Biochemist: The target is a DUF2624 domain-containing protein, with this sequence: MILIQKIVLQRLNQITANDLLRYAKQYGVSLTSNQAAEVAKLMNGKNVNIFNDAERSRLLKQVEAITSKQTAQTVNDLFNQFTS

The starting binder is a nanobody, numbered sequentially along its chain: QLQLVETGGGLVKPGGSLRLSCVVSGFLAGVGRMAWVRQAPGKELEWVSDIYPFVGLTYYADSVKGRFTISTDNAKNTLYLQMSSLKPEDTAVYYCARRFVKDGEVIYYWGQGTQVTVSS

This is the structural model for those sequences.
Amino acid sequence: MILIQKIVLQRLNQITANDLLRYAKQYGVSLTSNQAAEVAKLMNGKNVNIFNDAERSRLLKQVEAITSKQTAQTVNDLFNQFTS
Amino acid sequence: QLQLVETGGGLVKPGGSLRLSCVVSGFLAGVGRMAWVRQAPGKELEWVSDIYPFVGLTYYADSVKGRFTISTDNAKNTLYLQMSSLKPEDTAVYYCARRFVKDGEVIYYWGQGTQVTVSS
């Protein structure tokens, strides 16, 4: 695991509902406070490795269930941008 | 549609300062890696600085360390290059750049550039 990936994972492990609401606003995605709280619970303190295909797919499926297919796709696009 | 537009260039005396701006549309400037590159007259493109804004990492070419600062303003979807202690050798067209991988291919996006001229 390269250095930038480790730092991205550390950042995501501390992500909050307020962070998610700010990103959703910037990306033009509809996200309620309740949805943001539920998505944050999937990540904060859970040490999800988005650079592992199985873990990433599992997370995105859970995000889709809370929100929508479109929102999960947007989250996937954001994940691709962190180390580009 | 993706667009990057550089502004803030101009004529400045040695020792002076300029702030370059790059307004981005179609992508979030505050998420992925952004860069400044430059091309002096008759020379090849030279990398100046990178930022990974999500994690707060910045990198600089040796020729500009201590004089240039890269940053983003996520609310304005804008990348900045604050330049100080400018020298004649900093004269160039400055471009902001975005690189990402799509379908296994590397894609680069560049603006039209902004001219910086450092001269007495």

Structural biologist: All the structures and effects here come from computation, not from experiment.

Biochemist: The first variant is Y52W/L57M, in the binder's CDR2. What happens?

Structural biologist: Binder Tyr52 rests against target Ile4, and binder Leu57 against target Ile7. The pair of mutations is predicted to be harmful, so the starting design remains the baseline. No reliable binding pose emerges. Tryptophan may be too bulky here, but its effect cannot be separated from the methionine's.

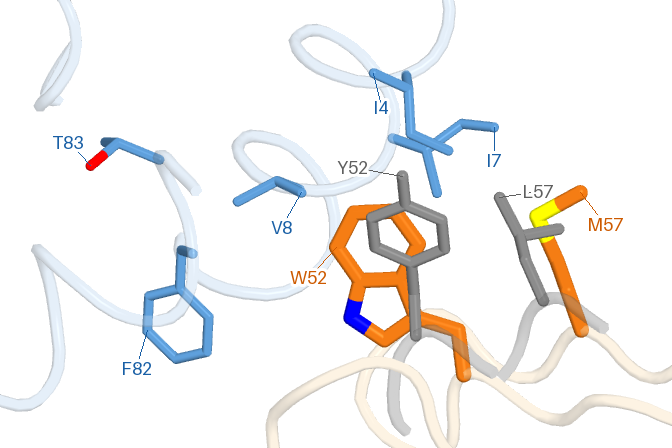
Y52W/L57M near target Ile4 and Ile7, with old side chains in gray, new ones in orange and target residues in blue. The close-ups each come from a single predicted structure, whose polar contacts are dashed; the text counts only contacts that most of the models share.

Biochemist: What about L28V/Y52V?

Structural biologist: Leu28, in CDR1, lies against target Gln26 and Tyr27, while binder Tyr52 meets target Ile4. This variant is also predicted to be harmful and is dropped. Its placement is uncertain. The shorter valines might not reach their partners, though either mutation could be responsible.

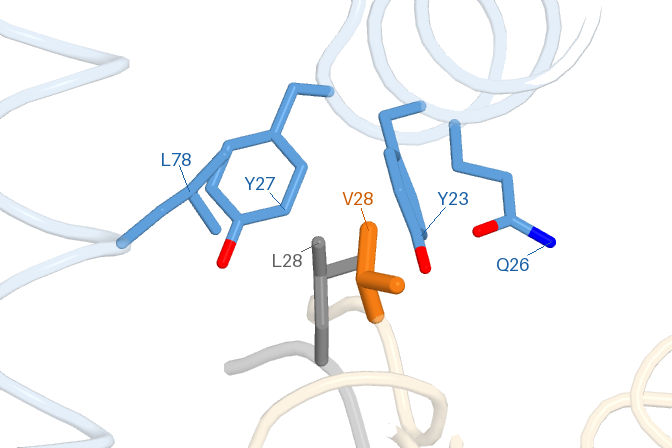
L28V beside target Tyr23, Gln26, Tyr27 and Leu78.

Biochemist: G30E adds a charged side chain to CDR1. How does it fare?

Structural biologist: Binder Gly30 has no consistent contact with the target. The mutation is predicted to be helpful and joins the baseline. The new Glu30 forms a salt bridge with target Arg22, and it both hydrogen-bonds to and leans on target Tyr23. The gain probably comes from giving these two side chains a complementary acidic partner. Elsewhere, binder Leu28 reaches target Tyr23, binder Phe54 reaches target Ile15, and framework Asn74 gains a backbone hydrogen bond to target Gln26, while binder Arg33 leaves target Ser84.

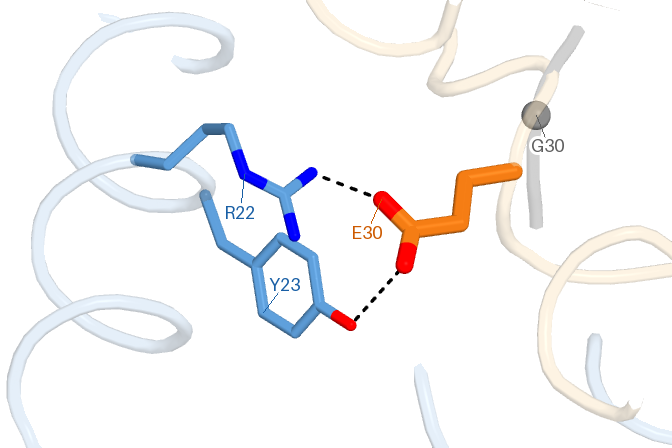
G30E with target Arg22 and Tyr23.

Biochemist: And L57I, which moves the branch in the side chain?

Structural biologist: Binder Leu57 touches target Ile7. The swap is predicted to be harmless but no real gain, so leucine stays. Isoleucine contacts target Ile4 as well as Ile7, yet the two similar hydrophobic residues seem to serve about equally well.

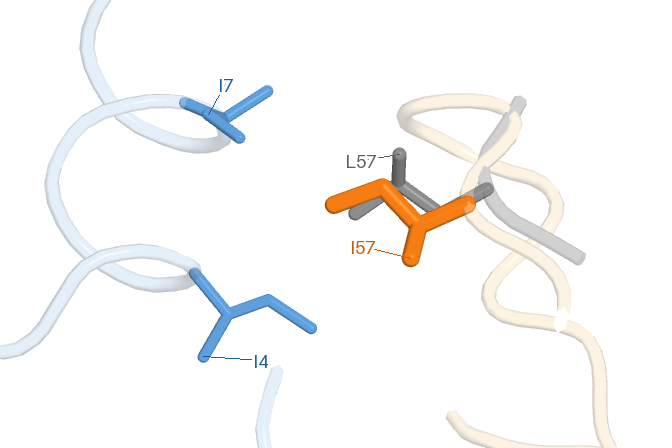
L57I next to target Ile4 and Ile7.

Biochemist: What does F54D do in CDR2?

Structural biologist: Binder Phe54 sits among target Val8, Arg11, Leu12, Ile15 and Phe82. Replacing it is predicted to be very harmful, and the baseline stands. The variant cannot be placed with confidence. Despite the nearby arginine, this patch is mostly nonpolar, so a small charged group would likely leave a gap and be costly to bury.

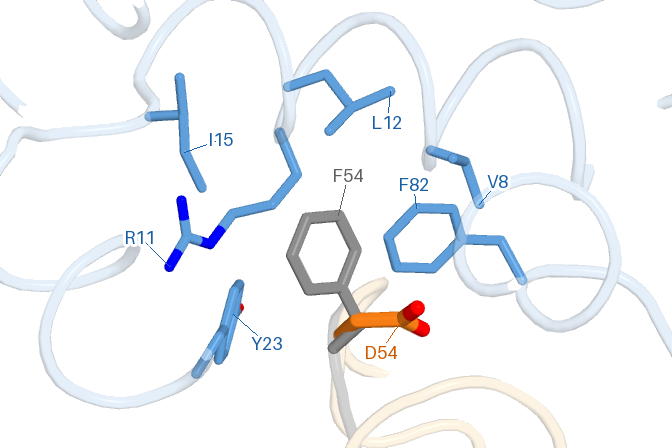
F54D overlaid on the baseline's pose, among target Val8, Arg11, Leu12, Ile15 and Phe82.

Biochemist: How about two tyrosines, V55Y/V101Y?

Structural biologist: Val55 in CDR2 contacts target Ile7 and Val8, and Val101 in CDR3 only grazes target Ser84. Together the mutations are predicted to be strongly harmful, and neither is kept. Crowding by a large ring is plausible, but without a dependable pose I cannot say at which site.

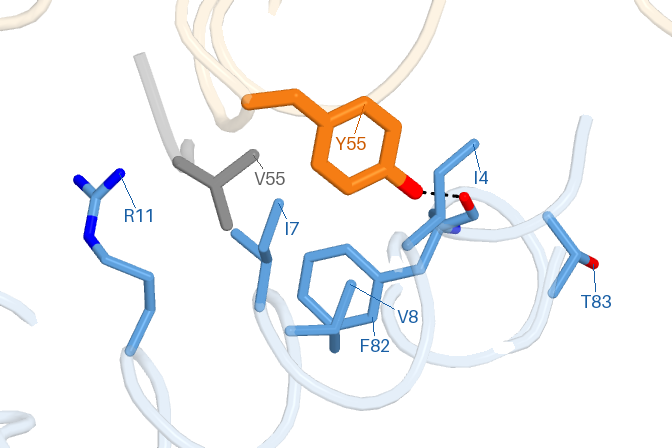
V55Y near target Ile4, Ile7, Val8 and Arg11.

Biochemist: What comes of F54D/F100L?

Structural biologist: Binder Phe54 occupies the nonpolar patch around target Val8 and Phe82, and Phe100 in CDR3 lies on target Gln81. The combination is predicted to be very harmful and is discarded. Again there is no trustworthy pose. F54D alone does comparable damage, so this says little about F100L.

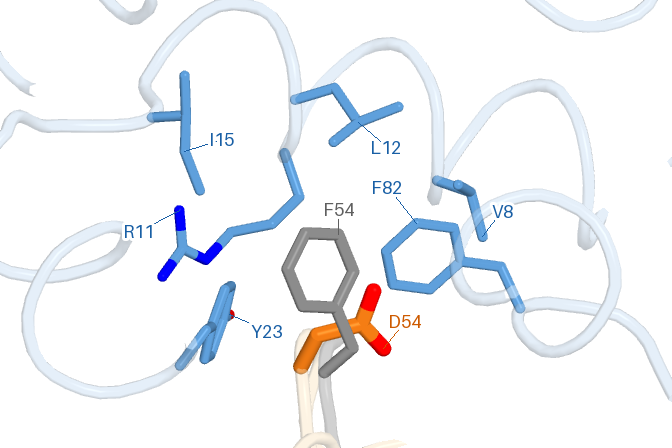
F54D from F54D/F100L, superimposed on the baseline's pose beside target Val8, Arg11, Leu12 and Phe82.

Biochemist: And E30N/R99E, which alters two charges?

Structural biologist: Binder Glu30 engages target Arg22 and Tyr23, whereas Arg99 in CDR3 just brushes target Ser84. This pair is predicted to be severely harmful, leaving the baseline unchanged. No clear binding arrangement appears. Asparagine cannot form the salt bridge, which may be part of the cost, but the charge reversal in CDR3 could matter too.

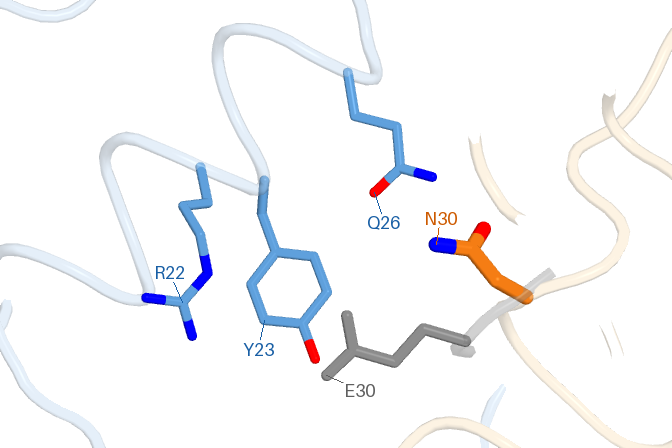
E30N with target Arg22, Tyr23 and Gln26.

Biochemist: Y52I/V55A makes two CDR2 side chains smaller. What is the result?

Structural biologist: Binder Tyr52 contacts target Ile4, and binder Val55 contacts target Ile7 and Val8. The variant is predicted to be helpful, and both mutations are carried forward with G30E. Ile52 still meets target Ile4, while Ala55 keeps only target Ile7. Over in CDR3, Val101 gains a backbone hydrogen bond to target Gln81. A trimmer CDR2 may let the nanobody settle more comfortably, though neither mutation can be credited alone.

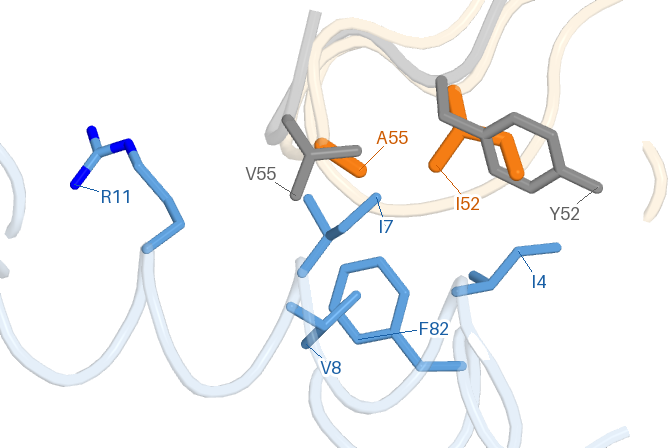
Y52I/V55A facing target Ile4, Ile7 and Val8.

Biochemist: What happens with a proline in CDR1, L28P?

Structural biologist: Binder Leu28 now nestles against target Tyr23, Gln26, Tyr27 and Leu78. Proline is predicted to be very helpful, and this variant becomes the baseline. Pro28 keeps the same partners, and the new contacts come from its neighbor. Binder Phe27 forms a backbone-to-backbone hydrogen bond with target Gln26 and settles against target Leu78 and Gln81. Because proline restricts the backbone, it probably holds the loop in a shape that fits this surface.

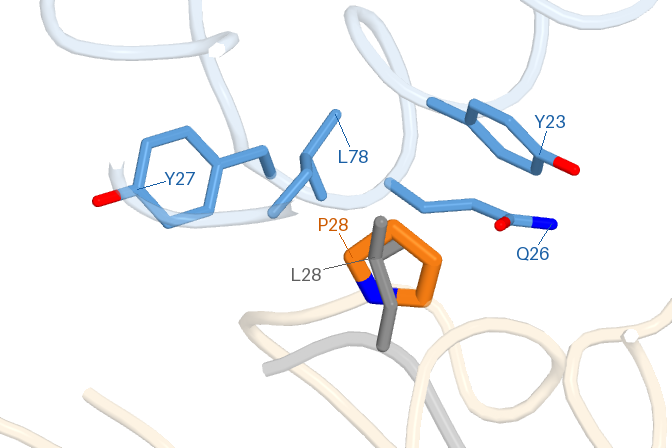
L28P among target Tyr23, Gln26, Tyr27 and Leu78.

Biochemist: How does R98T in CDR3 turn out?

Structural biologist: Binder Arg98 hydrogen-bonds to target Gln81. The mutation is predicted to be highly harmful, so arginine is retained. Thr98 makes no lasting target contact, and binder Phe27 and Pro28 both lose target Leu78. New contacts do appear, from binder Leu57 to target Ile4 and binder Arg99 to target Ser84, plus a backbone hydrogen bond from binder Asp103 to target Asp77. Threonine is presumably too short to reach Gln81, and the interface seems to shift at CDR1's expense.

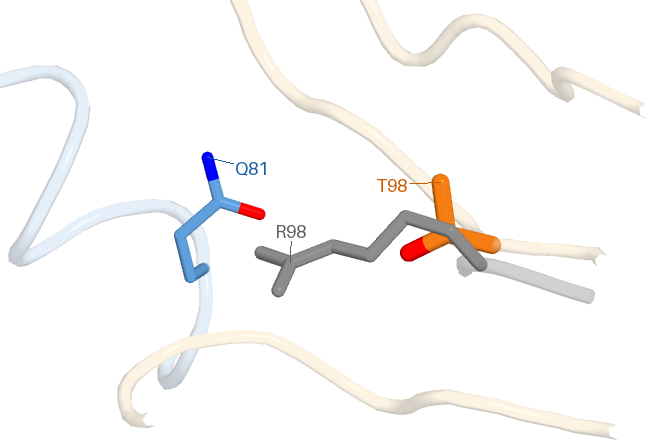
R98T with target Gln81.

Biochemist: And nearby, F100N?

Structural biologist: Binder Phe100 rests on target Gln81. This change is predicted to be essentially neutral and is not adopted. Asn100 hardly reaches Gln81, and binder Arg98 loses its hydrogen bond to that residue. The contacts don't explain why this is tolerated, but it suggests that the cost of R98T involves more than that one bond.

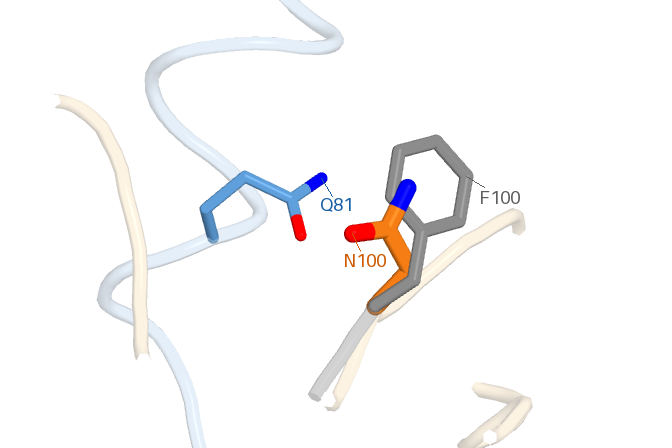
F100N beside target Gln81.

Biochemist: E30Q keeps the length but removes the charge. What follows?

Structural biologist: In the current baseline, binder Glu30 forms salt bridges with both target Arg11 and Arg22, alongside its contacts with target Tyr23. Glutamine is predicted to be harmful, so glutamate stays. Gln30 preserves the hydrogen bond and packing with Tyr23, and framework Asn74 now touches target Arg22, but the salt bridges are gone. That points to the negative charge itself as useful.

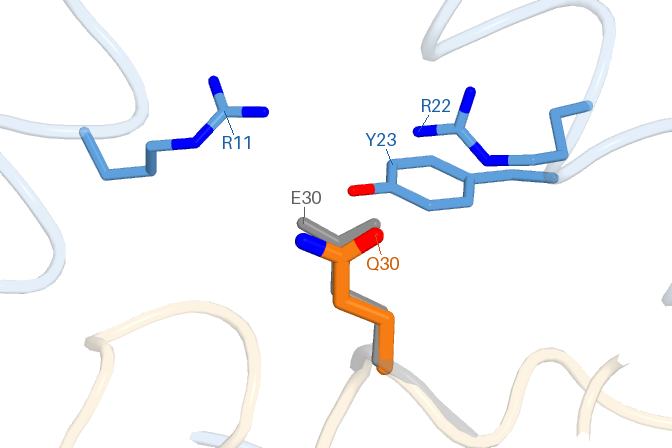
E30Q with target Arg11, Arg22 and Tyr23.

Biochemist: What about V101I?

Structural biologist: Binder Val101 lies against target Asn80 and Gln81, with a backbone hydrogen bond to the latter. The mutation is predicted to be harmless, with no advantage, and the baseline keeps valine. Ile101 makes the same contacts. A backbone bond does not require a particular side chain, and the extra carbon apparently adds little.

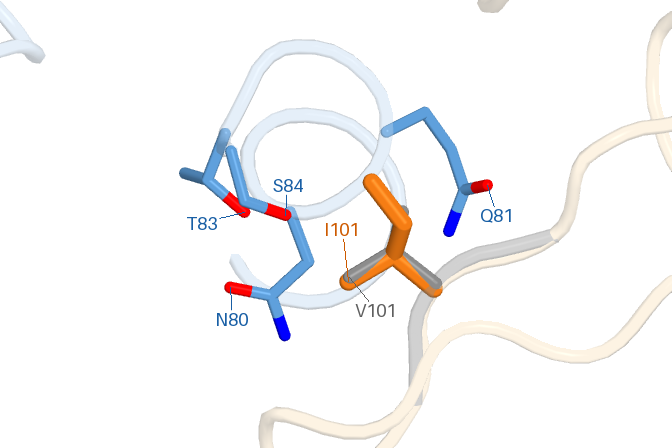
V101I near target Asn80, Gln81, Thr83 and Ser84.

Biochemist: How does CDR1 respond to G32Y/R33L?

Structural biologist: Binder Gly32 only skims target Gln81 and Phe82, and binder Arg33 scarcely meets target Ile4. The pair is predicted to be very harmful and is set aside. Tyr32 hydrogen-bonds to target Tyr27 and presses on target Gln81, while Leu33 finds no stable partner. Meanwhile binder Phe27 loses target Leu78 and Gln81, and binder Pro28 also loses Leu78. The added ring may displace the start of the loop, although removing the arginine could contribute.

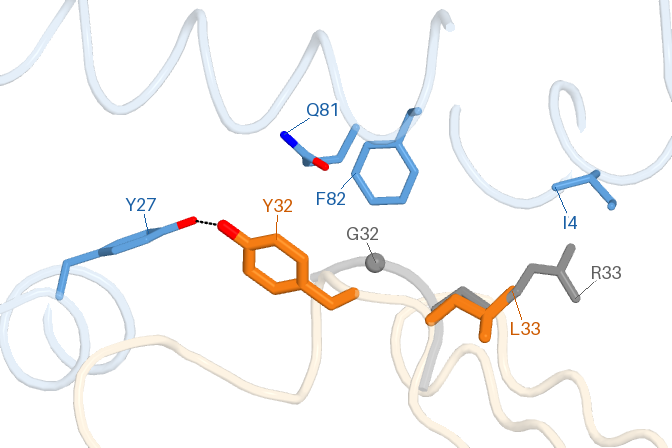
G32Y/R33L with target Ile4, Tyr27, Gln81 and Phe82.

Biochemist: And F54Y, which adds a hydroxyl to the ring?

Structural biologist: Binder Phe54 is surrounded by target Val8, Arg11, Leu12, Ile15 and Phe82. Tyrosine is predicted to be strongly harmful, so phenylalanine remains. Tyr54 keeps target Val8, Arg11 and Phe82 and gains a backbone hydrogen bond to Arg11, but it loses Leu12 and Ile15. The polar hydroxyl probably prevents the ring from seating against those nonpolar side chains.

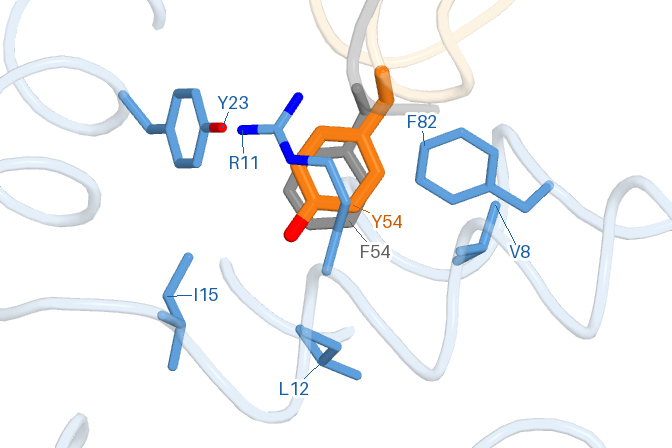
F54Y among target Val8, Arg11, Leu12, Ile15 and Phe82.

Biochemist: Which design comes out best overall?

Structural biologist: The one carrying L28P/G30E/Y52I/V55A. It is predicted to be far better than the starting nanobody, and its interface is modelled with confidence. Its sequence is: QLQLVETGGGLVKPGGSLRLSCVVSGFPAEVGRMAWVRQAPGKELEWVSDIIPFAGLTYYADSVKGRFTISTDNAKNTLYLQMSSLKPEDTAVYYCARRFVKDGEVIYYWGQGTQVTVSS

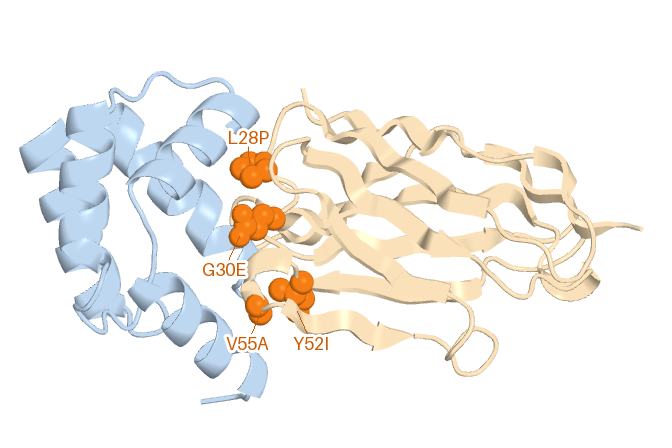
The whole final complex, with the target in pale blue, the binder in pale orange and the side chains changed by L28P/G30E/Y52I/V55A as orange spheres.

Biochemist: So what does this target want from a binder?

Structural biologist: The predictions favor a nonpolar anchor and a well-placed negative charge. The anchor is binder Phe54, in the patch formed by target Val8, Arg11, Leu12, Ile15 and Phe82. The charge is binder Glu30, which pairs with target Arg11 and Arg22 and hydrogen-bonds to target Tyr23.

In CDR1 they also favor Pro28, which together with binder Phe27 and Val31 covers the surface around target Tyr23, Tyr27 and Leu78. In CDR2, the aliphatic combination of Ile52, Ala55 and Leu57 suits target Ile4 and Ile7. CDR3 addresses target Gln81 through the long side chain of Arg98 and a backbone hydrogen bond from Val101. There is some latitude at binder positions 57 and 101, which accept isoleucine, and at 100, which accepts asparagine.

The predictions argue against a charge or hydroxyl at binder position 54, neutralizing position 30, or shortening Arg98 to threonine. Larger aromatic residues at 32, 52, 55 and 101 also look risky, though each appears only alongside another mutation. An added hydrogen bond is not favored here when it comes at the price of hydrophobic packing against target Leu12, Ile15 or Leu78.